# Tuning a nanobody against a PepSY-like protein

The surface covered by this nanobody takes in a short stretch of helix, the loop that follows it, and nearby β-strands with their connecting loops. It belongs to a putative beta-lactamase-inhibitor-like PepSY-like domain-containing protein from Mucilaginibacter, and the sequence shown may be just one domain.

Target: MKKVLILISIFTLSFGFYAKAQYIGTGDLPADITQDFSAKYPNMTRVDWEKDGKHYKATFNVEQFAHQLVYDQNGKMISQQFGLPVSSLPADVFDGLKKNFPELKITEASQVEEKGKVSYKLSLADETGSEKVIMAPDGRVIRTIIDQQ

Starting nanobody: QVQLQESGGGLVQAGGSLRLSCTVSGRIRKHSAMGWFRQAAGKGREFVAAMNLADGSTYHTDSVKGRFTISKDSAKNTMYLQMNSLKPEDTAVYYCAHSRIKNFNPDEGVYPNWGQGTQVTVSS

Predicted starting complex, target first:
């Protein structure tokens, strides 16, 4: 996916921002976001930033694992998601998957943290298709999501 | 991919009966669940009934027990909801849903796959 978006206004015409996400450069981030991100990921240089309303989303990789962070405009991280090895899942999550989805394989795993609550987002598949399941750390199924490709 | 299509809705007088059908296209694994939910105007979607496809066990919400019966015809790839002794408060859009979850769960959030809905209107 190509994106080269630096928000430079060279027209005197008023352009309203629509409610769609926009890719932005690091120079367009609120300083509190830049400060918090640099403290947590001091050597990370390849980060895709998007602005969506008053929220800012970072997308990047640490090694082979995708990371997504969402900040509010005041520099507070309000959610984070990152990929992890399937072997790193809590035992209760494995047990919950075996109990509830015994015929599906885990193909991807990520940890989600939002408002201090941890959950696991798991991609499951068999020969007929795939879906995502959100699971609590204790193995309870919270939600399932159709994988749209 | 599983696709679901409801039919059999309509207008019926209180005390009457209707049978809803949910026709399934695509492959369904036996360790999965089919369910019926309904949504009255201005309200959230609520659980009505479900069937575990592996063992045929069924679950019904209390307000429909004894009046509604979920069943299936595996040869026609169709699930049914027989609705008897209908009341005006049963008026809603009825949705068929499928989940690959094995164990019973009445939460709509664990059903990722839905039909388009069929309107049932019960007049007094």
């Amino acid at each position: 996916m190509k994106k080269v978006l630096i928000l430079i206004s060279i027209f005197t015409l008023s352009f309203g921002f629509y409610a769609k996400a926009q890719y932005i450069g690091t120079g367009d981030l609120p300083a509190d976001i830049t400060q918090d991100f640099s403290a947590k990921y001091p050597n990370m240089t390849r980060v895709d930033w998007e602005k969506d309303g008053k929220h800012y989303k970072a997308t990047f990789n640490v090694e082979q694992f995708a990371h997504q962070l969402v900040y509010d405009q005041n520099g507070k991280m309000i959610s984070q998601q990152f990929g992890l090895p399937v072997s790193s899942l809590p035992a209760d999550v494995f047990d919950g998957l075996k109990k509830n989805f015994p015929e599906l394989k885990i193909t991807e795993a990520s940890q989600v943290e939002e408002k201090g609550k941890v959950s696991y987002k798991l991609s499951l598949a068999d020969e007929t298709g795939s879906e995502k399941v959100i699971m609590a750390p204790d193995g309870r199924v919270i939600r399932t999501i159709i994988d749209q490709q | 991919q599983v696709q679901l299509q409801e039919s059999g809705g309509g207008l019926v007088q209180a005390g009457g009966s209707l049978r809803l059908s949910c026709t399934v296209s695509g492959r369904i694994r036996k360790h999965s669940a089919m369910g019926w939910f309904r949504q009255a105007a201005g309200k959230g979607r609520e659980f009505v009934a479900a069937m575990n496809l592996a063992d045929g066990s069924t679950y019904h919400t209390d307000s429909v027990k004894g009046r509604f019966t979920i069943s299936k015809d595996s040869a026609k790839n169709t699930m049914y909801l027989q609705m008897n002794s209908l009341k005006p408060e049963d008026t809603a859009v009825y949705y068929c849903a499928h989940s690959r979850i094995k164990n019973f769960n009445p939460d709509e959030g664990v059903y990722p796959n839905w039909g388009q809905g069929t309107q049932v209107t019960v007049s007094s």

All structures here are computed, and the effect of each substitution is inferred from a model's assessment of the interface, not measured. Numbering runs sequentially along each chain and follows no antibody scheme. Every variant is built on, and compared with, the best design so far, called the incumbent. Substitutions always refer to the binder.

## 1. A33M and G109E

Setting A33M with G109E against the starting design, the predicted advantage in binding goes to the variant by a wide margin. Binder position 33, in CDR1, makes no steady target contact as either alanine or methionine. In CDR3, G109 forms a backbone-to-backbone hydrogen bond with target T144. Glutamate preserves that bond and also lays its side chain against target R143.

An acid beside an arginine is a plausible source of the gain, although no salt bridge is seen and an indirect effect of M33 cannot be excluded. Both substitutions are carried forward.

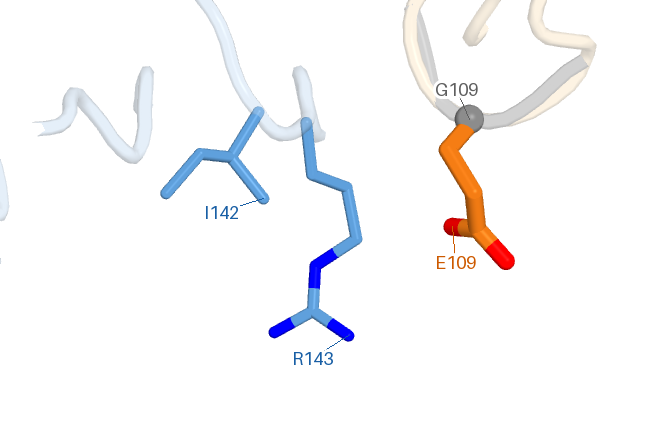
G109E with target I142 and R143; in the close-ups, the old side chain is gray, the new one orange and target residues blue. Dashes in these pictures mark polar contacts in a single prediction; only those that persist from model to model count as bonds in the text.

## 2. I101R, K102M and Y111H

Given I101R, K102M and Y111H, all in CDR3, the model expects greatly diminished binding. In the incumbent, I101 rests against target N100, F101 and V141. Binder K102 lies along target N100 and P102 and shares a backbone hydrogen bond with N100, while binder Y111 only grazes target T144.

The variant cannot be placed reliably on the target, so its contacts are unknown. Pushing a charged arginine against phenylalanine and valine may be costly, but the three effects cannot be separated. The incumbent stays.

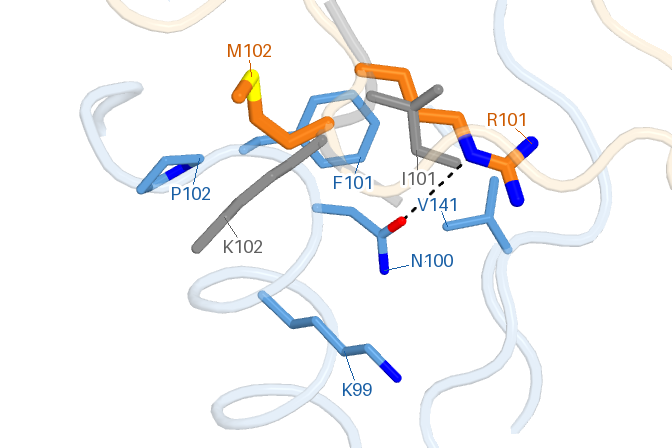
I101R and K102M with target K99, N100, F101, P102 and V141.

## 3. R29N and P112S

Per the model, R29N with P112S probably lowers affinity sharply. The CDR1 residue R29 contacts target E103 and forms salt bridges with D126 and E127, whereas the short, neutral asparagine merely brushes target D126 and T128. In CDR3, P112 spans target T144, I145 and I146, and serine retains only T144.

Binder R100 picks up contacts with target F101, T128 and G129, evidently without compensating. Lost charge pairing and lost nonpolar contact could each contribute. Neither substitution is kept.

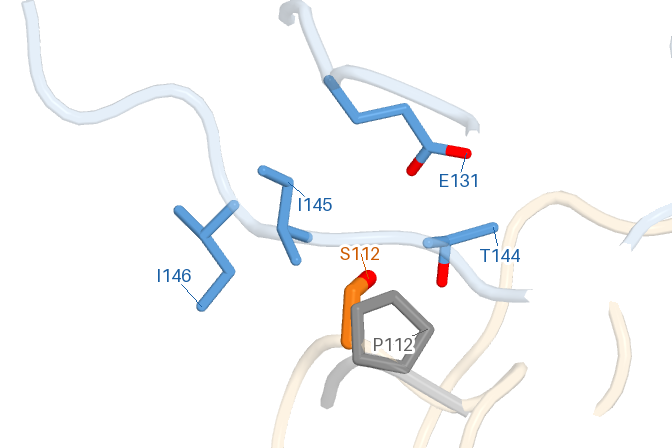
P112S with target E131, T144, I145 and I146.

## 4. N103L

The predicted interaction of the N103L variant gains strength over the incumbent. At this CDR3 position, asparagine hydrogen-bonds to target N100 and to the backbone of K99, both in the helix. Leucine gives up those bonds and nestles against the same residues. Elsewhere, binder R29 loses contact with target E103.

Polar residues need not have a polar partner: lysine, in particular, has a long hydrocarbon stem. Covering such surface may be worth more than exposed hydrogen bonds that water can readily replace. N103L joins the incumbent.

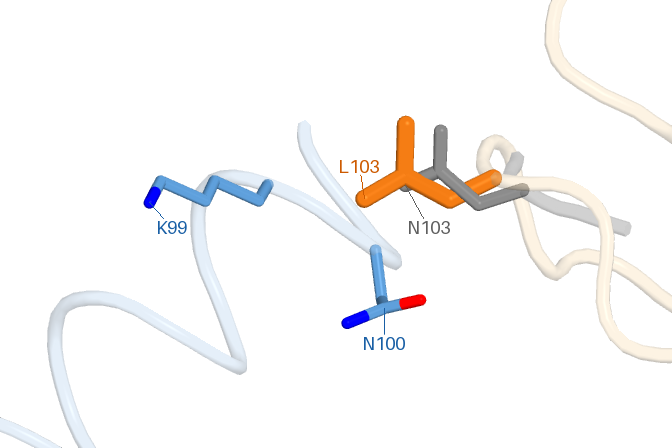
N103L with target K99 and N100.

## 5. K102S

K102S is likely to be neutral for binding, by the model's estimate. Serine keeps the backbone hydrogen bond with target N100 and the contact with P102. It trades lysine's packing against target N100 for hydrogen bonds to the backbone of K99 and N100, while binder N113 slips away from target I146.

The long, charged side chain thus appears dispensable, perhaps because the main chain does much of the work here. The incumbent retains K102.

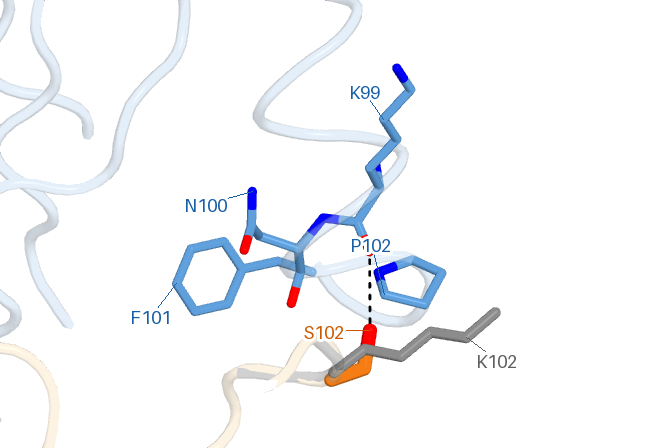
K102S with target K99, N100, F101 and P102.

## 6. I101P, L103F and E109D

For the variant carrying I101P, L103F and E109D, predicted affinity is far lower than the incumbent's. No dependable bound arrangement emerges. The original residues all touch the target: I101 at N100, F101 and V141, L103 at K99 and N100, and E109 at R143 and T144.

Proline constrains the backbone, phenylalanine puts a rigid ring against the helix, and aspartate has less reach than glutamate. Any of these might disturb CDR3, and none is carried forward.

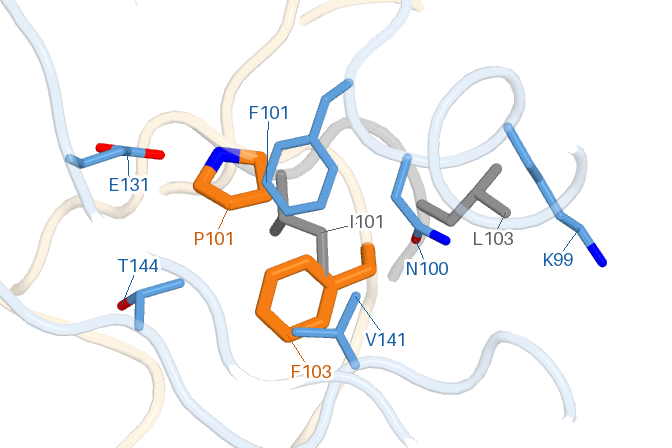
I101P and L103F with target K99, N100, F101, E131, V141 and T144.

## 7. H31N and E109T

Comparing H31N and E109T with the incumbent gives a tie in predicted binding. In CDR1, H31 lies against target E103, which asparagine scarcely reaches. T109 maintains the contact with target R143 and the backbone bond with T144, and adds a hydrogen bond to the backbone of I142. Binder R29 regains target E103, and binder R100 gains a salt bridge with target E131 and a hydrogen bond to the G129 backbone.

Position 109 therefore seems not to require a negative charge, although gains and losses may be cancelling. The incumbent is unchanged.

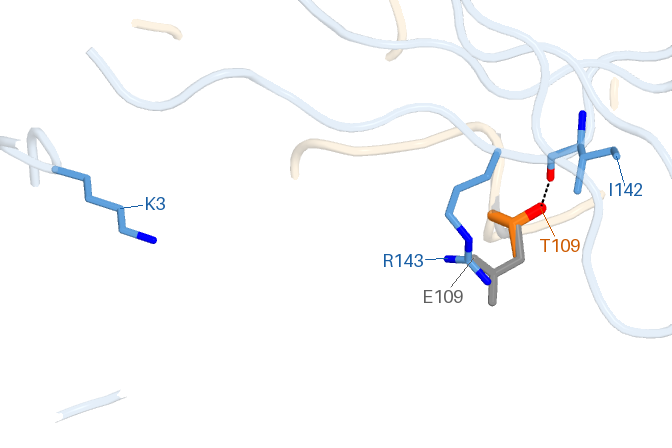
E109T with target K3, I142 and R143.

## 8. R29K, R100H and P112I

With R29K, R100H and P112I, the model expects diminished binding. Binder R29 pairs with target E127; lysine instead pairs with D126, touches L104 and hydrogen-bonds to T128. The CDR3 residue R100 forms a salt bridge with target D126 and lies against L104 and E131. Histidine contacts target F101 and hydrogen-bonds to E131, but makes no salt bridge.

Binder I112 reaches target T144 and I146 but misses I145, and binder N113 loses target I146. Weaker charge pairing at position 100 or a poorer fit along the strand could explain the decline. The variant is set aside.

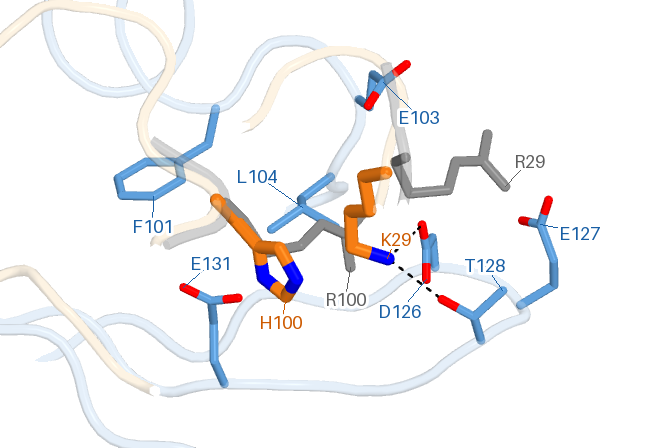
R100H and R29K with target F101, E103, L104, D126, E127, T128 and E131.

## 9. R100Y, L103I and P112R

According to the model, R100Y, L103I and P112R together probably reduce affinity severely. The predicted placement is too uncertain to yield contacts. Tyrosine cannot reproduce the salt bridge from binder R100 to target D126, and arginine at 112 brings a long, charged chain to where proline meets target T144, I145 and I146.

L103I, facing target K99 and N100, is chemically the mildest change, but this variant cannot apportion the loss. The incumbent stands.

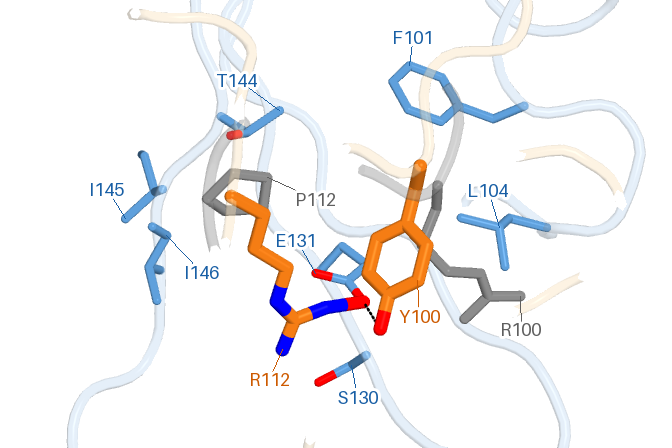
R100Y and P112R with target F101, L104, S130, E131, T144, I145 and I146.

## 10. I101T

The modelled interaction of the I101T variant loses much strength against the incumbent. Isoleucine sits against target N100, F101 and V141. Threonine still touches F101 and hydrogen-bonds to N100, but no longer reaches V141.

Both side chains are β-branched, so this lone substitution points to size and hydrophobicity. Isoleucine appears to link target F101 and V141 in a way that a new hydrogen bond cannot replace. This also fits the predicted losses in variants containing arginine or proline here. I101 remains.

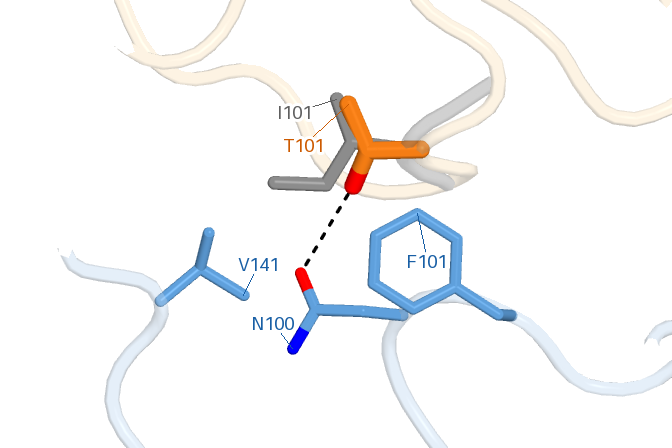
I101T with target N100, F101 and V141.

## 11. L103Y

Relative to the incumbent, L103Y is predicted to be detrimental to binding. Leucine covers target K99 and N100, whereas tyrosine contacts only K99.

A flat ring apparently fits this part of the helix less well than a compact aliphatic group, so extra bulk need not bring extra contact. Leucine is retained.

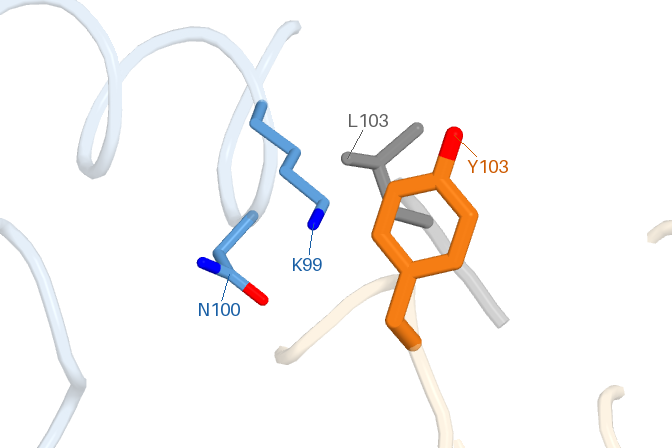
L103Y with target K99 and N100.

## 12. R100M and V110S

The variant with R100M and V110S has a much lower predicted affinity, and the model finds no convincing way to seat it. Methionine keeps much of the length of R100 but lacks the charge that pairs with target D126.

Binder V110, also in CDR3, rests on target V141 and hydrogen-bonds through its backbone to T144. Serine could keep that bond but offers little nonpolar surface. Either change may be responsible, and both are dropped.

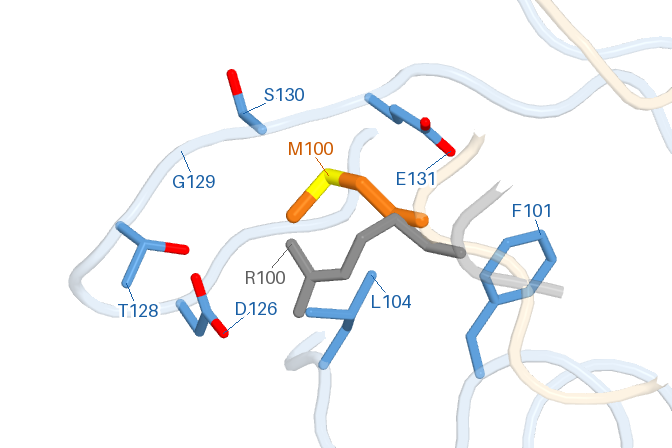
R100M with target F101, L104, D126, T128, G129, S130 and E131.

## 13. R27H and L103I

R27H with L103I, set against the incumbent, comes out level in predicted binding. Position 27 in CDR1 only skims target T128 as either arginine or histidine. Binder I103 covers target K99 and N100 just as leucine does.

The helix seems to accept either aliphatic isomer, which suggests that the loss in variant 9 came from R100Y, P112R or both. The incumbent keeps its place.

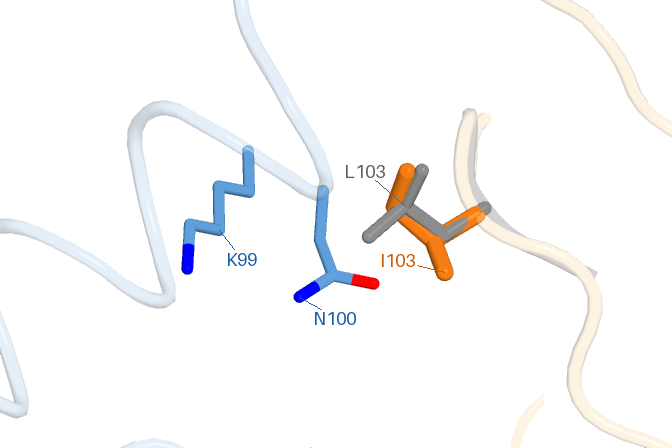
L103I with target K99 and N100.

## 14. R29N, K30S and R100L

Given R29N, K30S and R100L, the expected binding is weaker. Binder position 29 exchanges its salt bridge with target E127 for a hydrogen bond to D126. In the same loop, K30 has only a marginal contact with target E103, and serine has no steady one.

Binder L100 lies against target L104, S130 and E131 and bonds to E131 through its backbone, but the salt bridge with D126 is gone. Binder P112 also gains contact with target E131. Removing three positive charges beside an acidic surface probably outweighs the new packing. None of the substitutions is adopted.

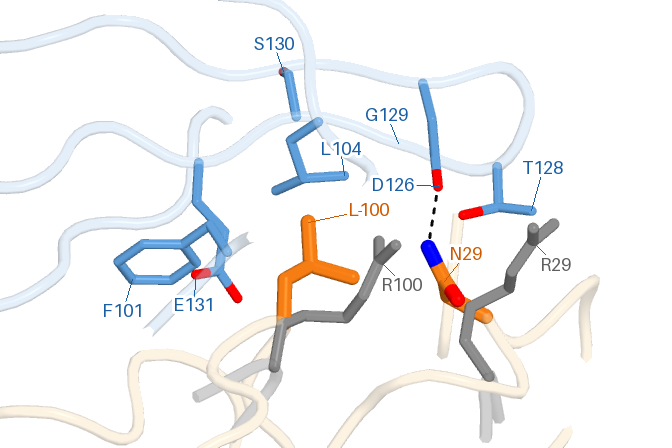
R100L and R29N with target F101, L104, D126, T128, G129, S130 and E131.

## 15. H31N, K102S and F104P

Per the model, H31N, K102S and F104P together probably boost affinity. Binder position 31 leaves target E103 and just grazes P102. Binder S102 preserves the backbone bond with target N100 and the contact with P102. Position 104 in CDR3 has no steady target contact before or after.

Binder R29 gives up target E127 but now touches L104 and hydrogen-bonds to the P102 backbone, while binder R100 gains a bond to the backbone of target G129. The substituted residues' own contacts do not explain the gain. Proline may help shape the loop, but F104P is never tested alone. All three are carried forward.

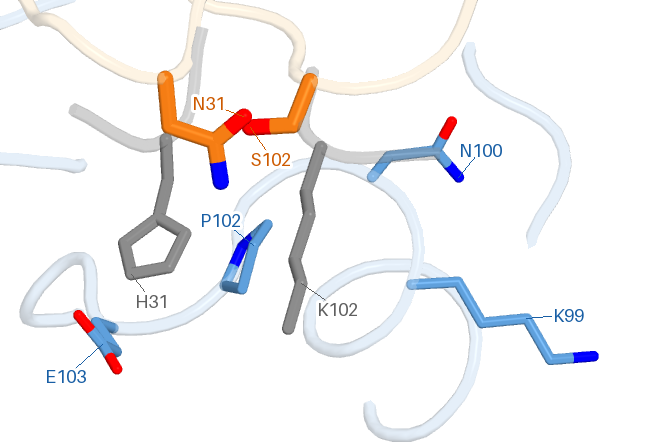
K102S and H31N with target K99, N100, P102 and E103.

## The final design

The best design overall is variant 15, which differs from the start by H31N, A33M, K102S, N103L, F104P and G109E. Its predicted binding is far better than the starting nanobody's, with moderate confidence in the modelled interface.

Final nanobody: QVQLQESGGGLVQAGGSLRLSCTVSGRIRKNSMMGWFRQAAGKGREFVAAMNLADGSTYHTDSVKGRFTISKDSAKNTMYLQMNSLKPEDTAVYYCAHSRISLPNPDEEVYPNWGQGTQVTVSS

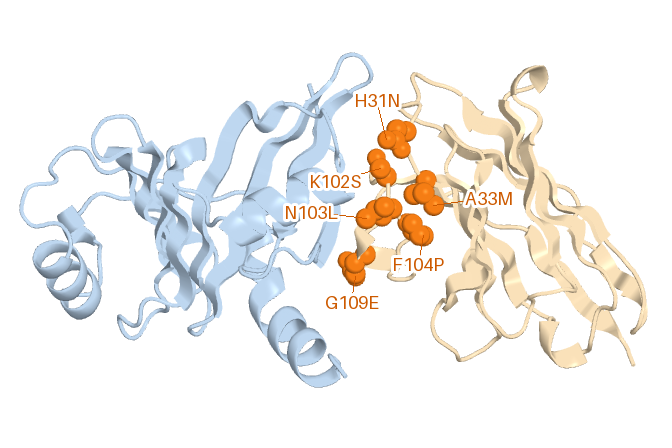
The final complex, with the target in pale blue, the binder in pale orange and side chains that differ from the start as orange spheres.

## What the target wants from a binder

The predictions favor a nonpolar CDR3 contact surface flanked by positive charge. The clearest preference is for isoleucine at binder position 101, against target F101 and V141; the smaller, polar threonine should be avoided. Position 103 suits leucine or isoleucine over target K99 and N100, in preference to asparagine or tyrosine. Binder V110 and P112 cover target V141 and the strand from T144 to I146, and are best retained, though neither is replaced in isolation.

The predictions also favor arginine at binder positions 29 and 100. In the final model both pair with target D126, and R100 also pairs with E131. Every variant replacing either fares worse, always in company with other changes.

Binder positions 102 and 109 supply backbone hydrogen bonds to target N100 and T144 and allow more freedom: lysine or serine at 102, and glutamate or probably threonine at 109. Above all, the models argue against stripping charge from the acidic patch or trading the nonpolar contact at binder position 101 for a hydrogen bond.